# Reading a minibinder's interface with carbon monoxide dehydrogenase subunit G

How does a small helical protein grip a surface that mixes exposed backbone, greasy side chains and long positive charges? Nonpolar groups need covering, while polar groups need partners to replace the water they lose. That is the problem posed by this site on carbon monoxide dehydrogenase subunit G, from Pseudomonadota.

Target sequence: MDLTGSYTIPAKQSAVWAALNDPDILKECIPGCETLSMLSETEFAATIVAKIGPLKARFTGRVELSEIDPDNGYRIRGEGSGGVAGFAKGGARVHLQGAGDGTVLTYEIEAQISGKLAQLGSRLITGVVNSMAEKFFTTLVSKVTLGGPTEDGSSNA

The starting binder, 87 residues: NEAVFRRFGASREEREITRDVMSRFRREYDRLWEEAEEEGISEDELQDRILAAYLRHQRDLRRRLRDGMSDDVFEVFMFHLFENFHN

Here is the predicted structure of the unmutated complex.
Amino acid sequence: MDLTGSYTIPAKQSAVWAALNDPDILKECIPGCETLSMLSETEFAATIVAKIGPLKARFTGRVELSEIDPDNGYRIRGEGSGGVAGFAKGGARVHLQGAGDGTVLTYEIEAQISGKLAQLGSRLITGVVNSMAEKFFTTLVSKVTLGGPTEDGSSNA
Amino acid sequence: NEAVFRRFGASREEREITRDVMSRFRREYDRLWEEAEEEGISEDELQDRILAAYLRHQRDLRRRLRDGMSDDVFEVFMFHLFENFHN
Repeated sequence: MDLTGSYTIPAKQSAVWAALNDPDILKECIPGCETLSMLSETEFAATIVAKIGPLKARFTGRVELSEIDPDNGYRIRGEGSGGVAGFAKGGARVHLQGAGDGTVLTYEIEAQISGKLAQLGSRLITGVVNSMAEKFFTTLVSKVTLGGPTEDGSSNA
Repeated sequence: NEAVFRRFGASREEREITRDVMSRFRREYDRLWEEAEEEGISEDELQDRILAAYLRHQRDLRRRLRDGMSDDVFEVFMFHLFENFHN
């Protein structure tokens, strides 16, 4: 299945790029992420619990970054095992482009599910992948535009 | 789920059938969790049993709704029925 989208982010391109490469921010952006470990500058190991219909499927696997163009984008490719539930693989291409004081982020995602989870049907699985992508990017936008917890301190109301 | 029923224009009969199937699935889902705790079965085995139960109830619901809902529409219907299942 293929999924594309874009976000206009009111943050500098370098700030968006830094967030996309910060493992602590990435872990917070990935729905259901239990663990995320850097194996190298371009490889991660992760465990993610995905809610797929009535199921909670635990996927353990690896993700590799490639085609890295600093500040501008990269390609993500990964695969993971859900044990009895099945196997997932996929990838994404992320591109950043400056737009005034902000950044336009575009993405293209591809994913494949095999095994028993595939029996849930392609529409349900596509909906879950789309929901996970939306949560990822909404959280990312929040991290780079709100500056995290505010230091204003001028109001307690 | 009333919002899903409205979105799909579900008839009174279709809503009653769907409520019956979803209620029976929820009871079986809860029972499977109880059995897993009591028997100490693994999380993987529990999820496999839940998948089997889901597929049985999905097949029953699809059959009972076939006169009013195509297979393509039914798959989208099922996604929305379960979108907030864990809430």

Every structure here, and every verdict on binding, comes from computation rather than measurement. Each variant is compared with the working design, the best so far, and all substitutions are in the binder.

## Phe79Leu/His86Met

What happens to affinity when Phe79Leu/His86Met is introduced into helix 4? Predicted affinity falls sharply. Leucine keeps target Leu124 but no longer reaches Gly127. Methionine keeps target Lys51 and Lys56, but loses Pro54 and histidine's hydrogen bond to the Gly53 backbone. Either loss could matter.

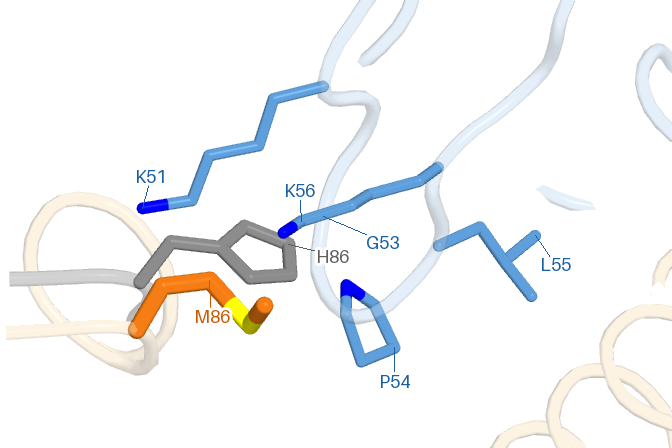
His86Met beside target Lys51 and Gly53 to Lys56, with the old side chain gray, the new orange and target residues blue. Only one of the repeated predictions is pictured each time, with dashes for its possible hydrogen bonds; only those that persist from model to model count as bonds in the text.

## Leu51Gln/His86Tyr

Would Leu51Gln/His86Tyr disrupt binding? Yes, modelled binding weakens. Gln51, in helix 3, keeps leucine's neighbours and hydrogen-bonds to the target's Lys116 backbone. Tyr86 trades the Gly53 bond for bonds to the backbone of target Pro54 and Leu55. Extra hydrogen bonds may not repay the cost of burying polar groups.

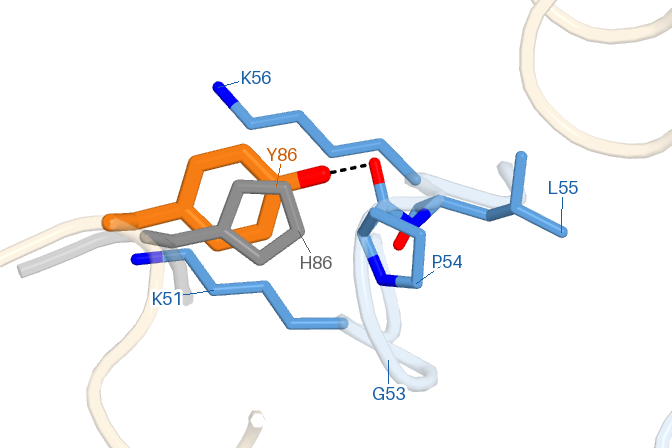
His86Tyr with target Lys51 and Gly53 to Lys56.

## Glu75Lys/Phe82Tyr

How does Glu75Lys/Phe82Tyr alter recognition? Computed recognition is about the same. Position 75 leaves target Arg123, and position 82 leaves target Gly53 and Pro54. The binder shifts, however, and its Asp71 and Phe74 engage Arg123, perhaps compensating. The starting design stays.

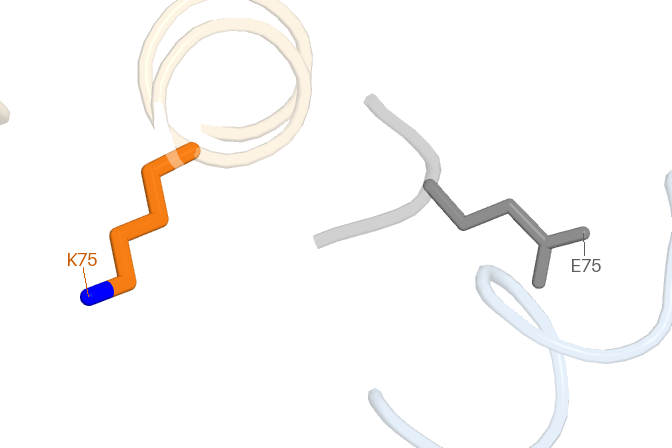
Glu75Lys, with the old binder overlaid on the new pose and no target residue near enough to draw.

## Tyr29Arg/Val76Leu

What does Tyr29Arg/Val76Leu do to affinity? Predicted affinity falls. Tyr29, in helix 2, grazed target Pro54, whereas arginine finds no steady partner. Leu76 only brushes target Arg123, against which valine packed. Both contacts loosen, so neither substitution can be singled out.

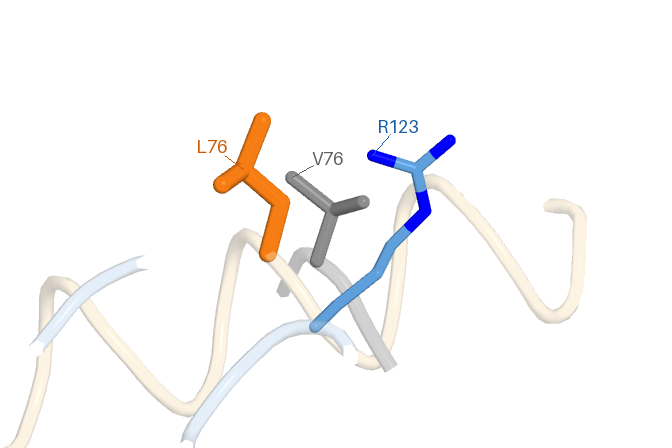
Val76Leu beside target Arg123.

## Phe79His/His86Val

Would Phe79His/His86Val disturb binding? Yes, binding is expected to weaken. His79 still meets target Leu124 and Gly127, but brings a polar ring to a nonpolar patch. Val86 keeps histidine's packing partners, yet its side chain cannot hydrogen-bond to target Gly53.

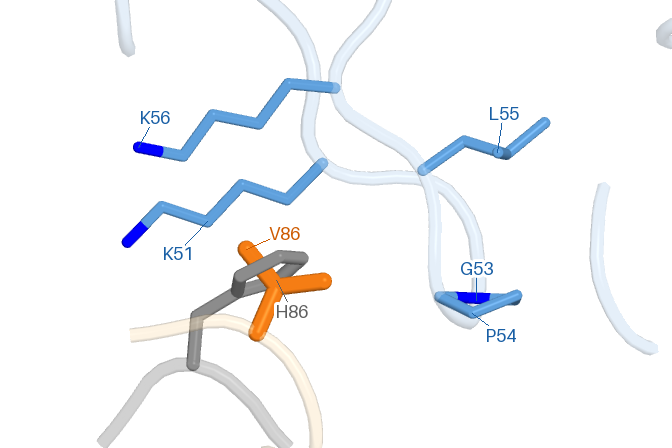
His86Val with target Lys51 and Gly53 to Lys56.

## Trp33Tyr/Glu75Gln

How does Trp33Tyr/Glu75Gln change recognition? Modelled recognition improves. Glutamate simply lay against target Arg123; glutamine also reaches Gly121 and hydrogen-bonds to the backbone of Ser122 and Arg123. An amide, able to donate as well as accept, plausibly suits that backbone. Neither residue at 33 touches the target steadily, but binder Tyr29 now settles on Pro54, so both substitutions may contribute. This becomes the working design.

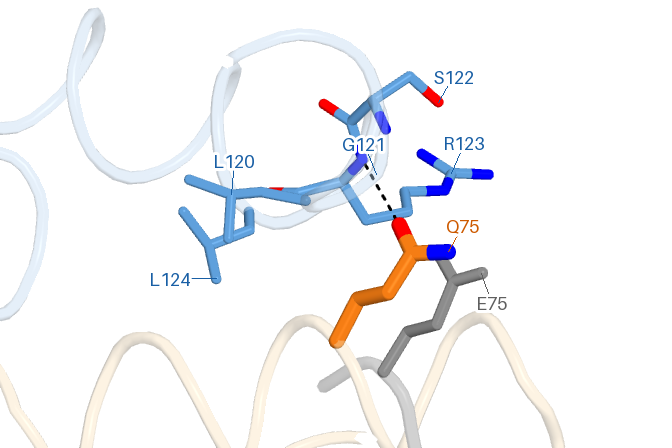
Glu75Gln with target Leu120 to Leu124.

## Phe25Tyr/Asp72Glu

What happens to affinity with Phe25Tyr/Asp72Glu? Predicted affinity drops steeply. Tyr25, in helix 2, scarcely meets target Pro54, where phenylalanine packed. Glu72 loses aspartate's salt bridge to target Arg123, and the binder shifts. Even an added hydroxyl and methylene can apparently upset the fit.

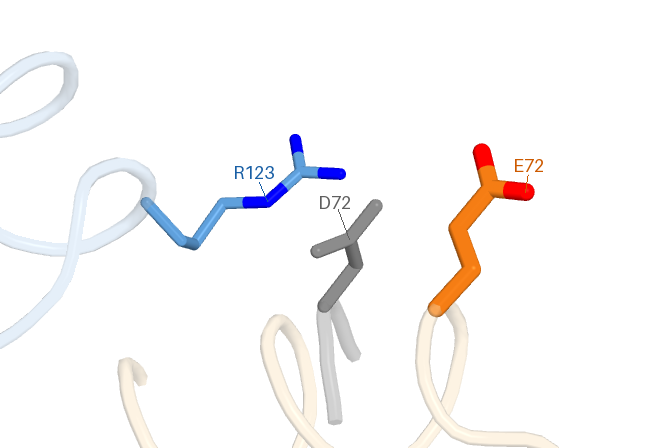
Asp72Glu beside target Arg123.

## Leu51Phe/Val76Gly

Would Leu51Phe/Val76Gly disrupt binding? Yes, computed binding declines. Phe51 adds target Gln119 and Leu120 to leucine's contacts, but Gly76 abandons a light touch on Arg123, and binder Gln75 loses its bond to Ser122. The ring may crowd the interface, or glycine may loosen helix 4.

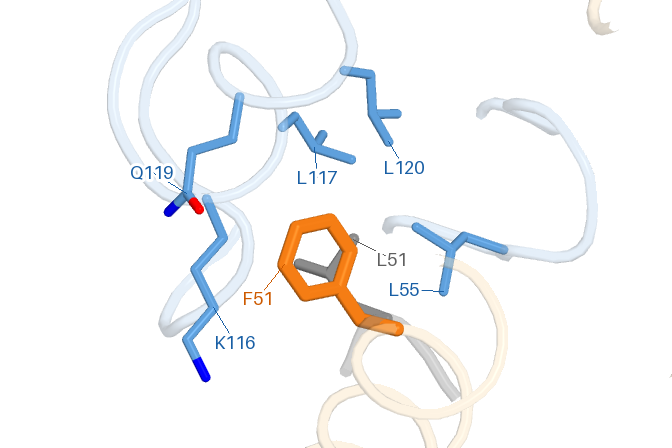
Leu51Phe among target Leu55, Lys116, Leu117, Gln119 and Leu120.

## Phe25Trp/Glu83Leu

How does Phe25Trp/Glu83Leu affect recognition? Predicted recognition worsens greatly. Tryptophan still covers target Pro54, but binder Tyr29 loses it, possibly displaced by the larger ring. Leu83 gives up glutamate's faint contact with target Ser131. These modest changes do not fully explain the drop.

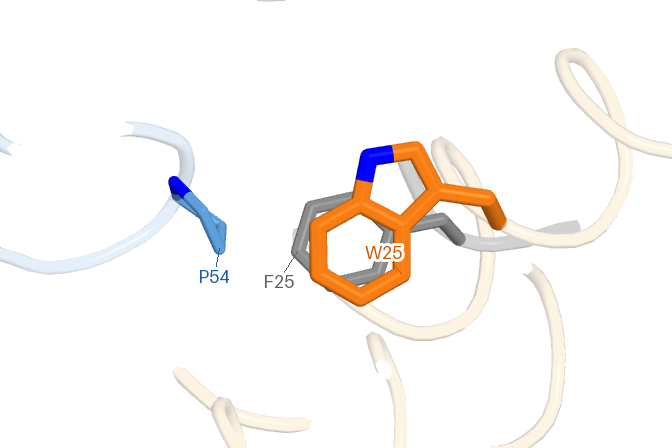
Phe25Trp beside target Pro54.

## Leu55Thr/Phe79Thr

Where does Leu55Thr/Phe79Thr take affinity? Modelled affinity falls. Binder Leu55 lay against target Gln119 and Leu120, and threonine holds neither. Thr79 keeps target Leu124 but loses Gly127 and Val128. A new salt bridge from binder Asp44 to target Lys116 apparently cannot replace that nonpolar cover.

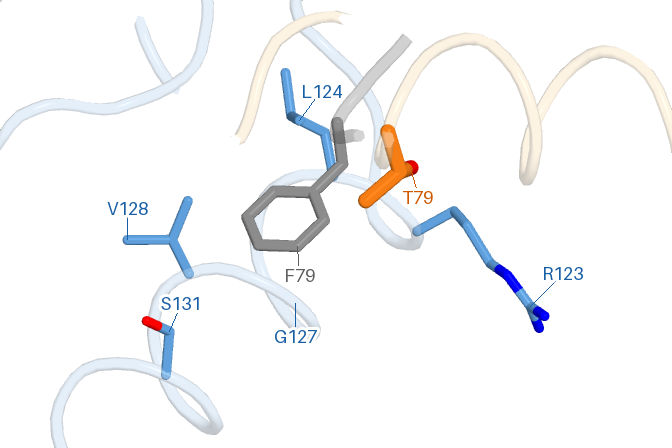
Phe79Thr with target Arg123, Leu124, Gly127, Val128 and Ser131.

## Leu55Lys/Phe85Met

Would Leu55Lys/Phe85Met impair binding? Yes, severely, the prediction says. Lys55 only skims target Gln119 and puts a positive charge near an already positive surface. Met85 loses phenylalanine's contact with target Pro54, and binder His86 loses its hydrogen bond to that proline's backbone.

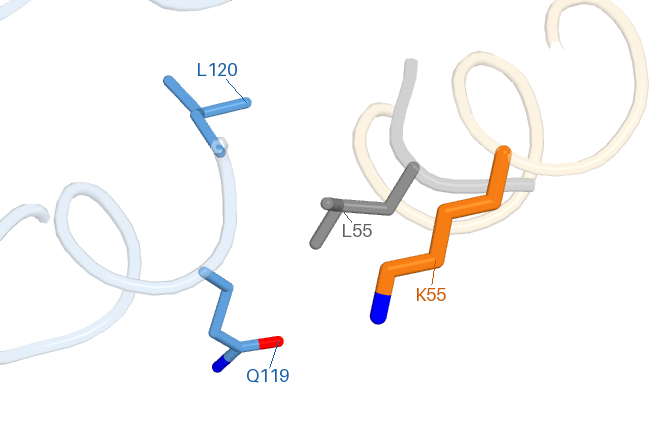
Leu55Lys beside target Gln119 and Leu120.

## Asp44Tyr/Gln47Glu

How does Asp44Tyr/Gln47Glu, in helix 3, alter recognition? Computed recognition worsens. Tyr44 rests more fully on target Val84 and gains a backbone hydrogen bond with Lys116. Glu47 touches target Leu55 and Val84 but loses glutamine's bond to the Lys56 backbone, perhaps because a carboxylate cannot donate one.

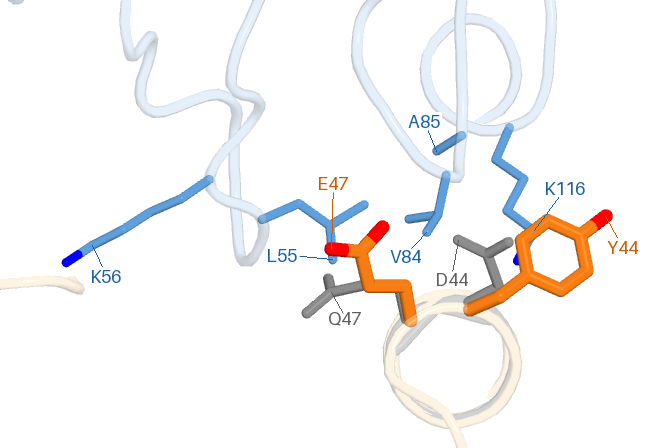
Asp44Tyr/Gln47Glu near target Leu55, Lys56, Val84 and Lys116, with the old binder overlaid on the new pose.

## Phe25Leu/Met78Phe

What happens to affinity with Phe25Leu/Met78Phe? Predicted affinity plunges. Leu25 loses target Pro54, Phe78 loses methionine's slight contact with target Leu124, and the binder shifts. Aromatic faces pack well against proline, which may be what leucine lacks.

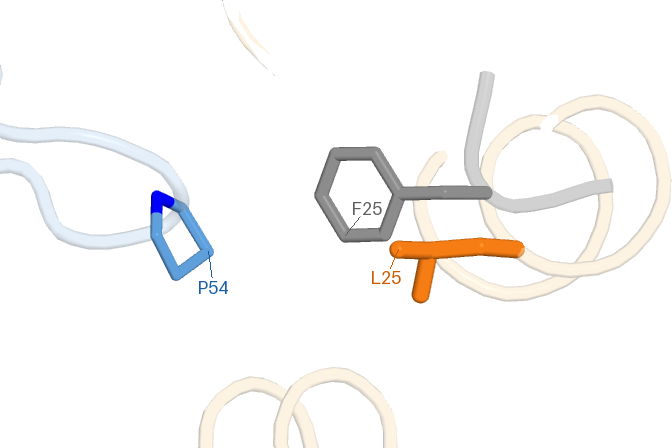
Phe25Leu beside target Pro54.

## Phe25Tyr/Leu51Glu

Would Phe25Tyr/Leu51Glu disrupt binding? Yes, predicted binding is far worse, and no reliable arrangement emerges, so the new contacts are unknown. Phe25 covered target Pro54, while Leu51 lay against target Leu55 and Lys116. Burying a carboxylate there could be costly, though Tyr25 has already appeared in a much weaker variant.

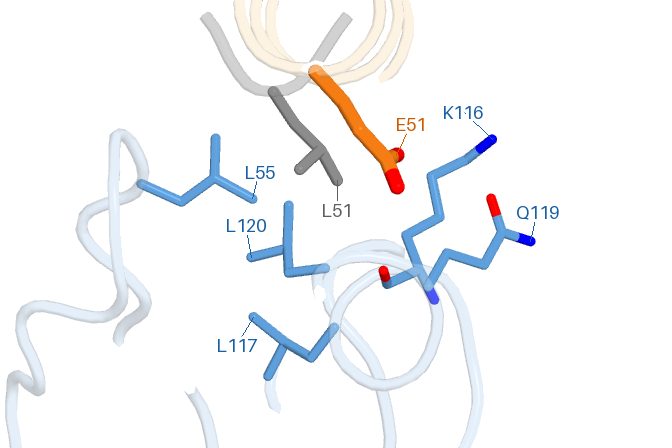
Leu51Glu with target Leu55, Lys116, Leu117, Gln119 and Leu120.

## Asp48Gln/Tyr54Phe

How does Asp48Gln/Tyr54Phe change recognition? Modelled recognition is essentially unchanged. Gln48 keeps target Val84 but gives up the Lys116 salt bridge. Phe54 loses target Gly53 while retaining Pro54 and Leu120. Neither that bridge nor the hydroxyl seems essential here. The working design stays.

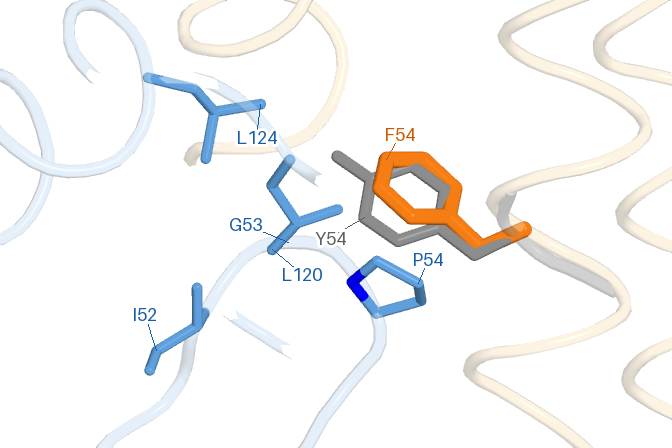
Tyr54Phe among target Ile52, Gly53, Pro54, Leu120 and Leu124.

## Met69His/Val76Leu

What does Met69His/Val76Leu do to affinity? Predicted affinity rises. Leu76 packs against target Arg123, which valine was only grazing, and binder Tyr54 gains a hydrogen bond to the target's Leu120 backbone. Loop position 69 has no steady contact before or after. Leu76 also appeared in a weaker variant, with Arg29 and before Gln75, so any benefit may depend on context. Both substitutions enter the working design.

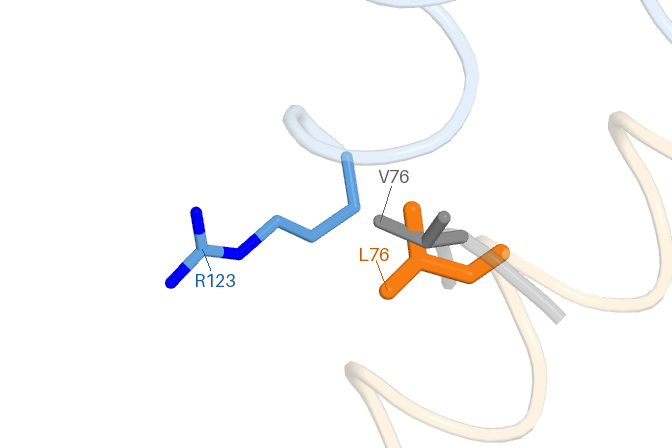
Val76Leu beside target Arg123.

## Tyr54Glu/Asp72Tyr

Would Tyr54Glu/Asp72Tyr disturb binding? Yes, computed binding deteriorates badly, with no trustworthy placement of the binder. Tyr54 spanned target Pro54, Leu120 and Leu124, a nonpolar patch that probably suits glutamate poorly. Tyr72 cannot reproduce aspartate's salt bridge with target Arg123.

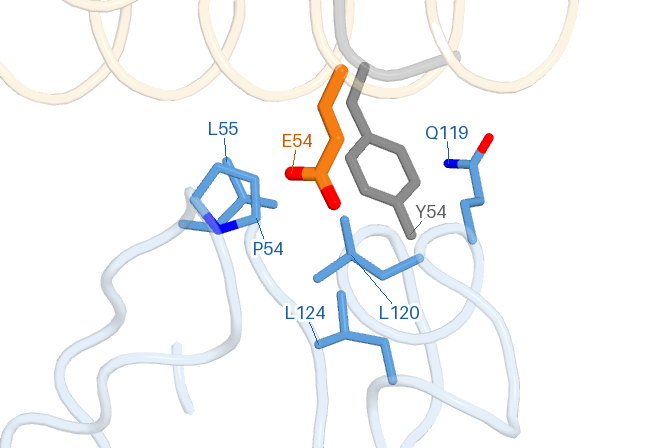
Tyr54Glu near target Pro54, Leu55, Gln119, Leu120 and Leu124, with the variant overlaid on the earlier pose.

## Tyr29Val/Leu55Ser

How does Tyr29Val/Leu55Ser alter recognition? Predicted recognition worsens. Valine still touches target Pro54, and binder Tyr33 gains a bond to its backbone, but binder Tyr54 loses that proline. Ser55 drops leucine's faint contact with target Gln119. Smaller side chains may support the surrounding packing less well.

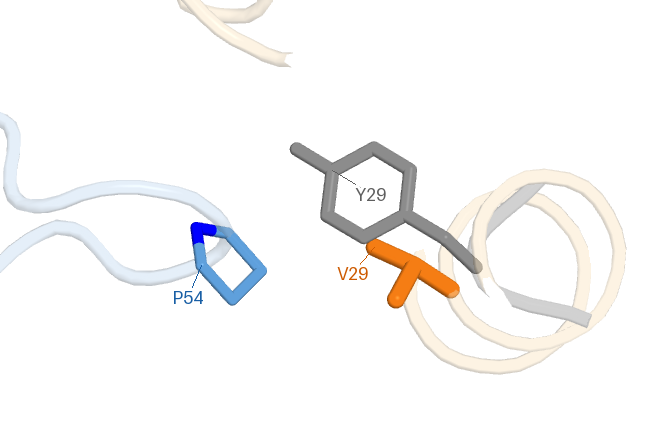
Tyr29Val beside target Pro54.

## What this target wants

The best design carries Trp33Tyr/Met69His/Glu75Gln/Val76Leu and is predicted to bind far better than the start, with a confidently modelled interface.

Its sequence: NEAVFRRFGASREEREITRDVMSRFRREYDRLYEEAEEEGISEDELQDRILAAYLRHQRDLRRRLRDGHSDDVFQLFMFHLFENFHN

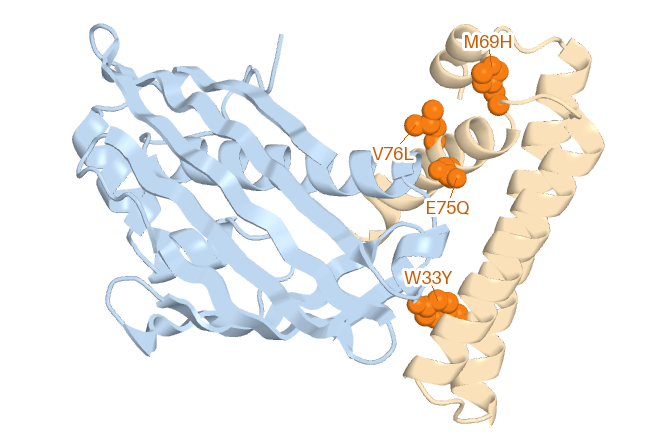
The final complex, with the target pale blue, the binder pale orange and side chains that differ from the start as orange spheres.

Because substitutions came in pairs, individual preferences remain inferences. The predictions favor aromatic rings around target Pro54, particularly binder Phe25, Tyr29 and a tyrosine or phenylalanine at 54. They favor leucine at binder positions 51 and 55, by the target's Lys116 to Leu120 stretch, and Phe79 across target Leu124, Gly127 and Val128.

Polar groups appear most useful when precisely placed. Binder Gln47 and His86 bond to the target backbone at Lys56 and Gly53. Around target Arg123, the predictions favor Asp72 for the salt bridge, Gln75 for backbone bonds and, alongside them, Leu76 for packing.

They argue against replacing Phe25 even with similar residues, shrinking Phe79, putting charged or polar side chains at 51 and 55, placing an acid at 54, or trading a well-fitted contact simply for more contacts.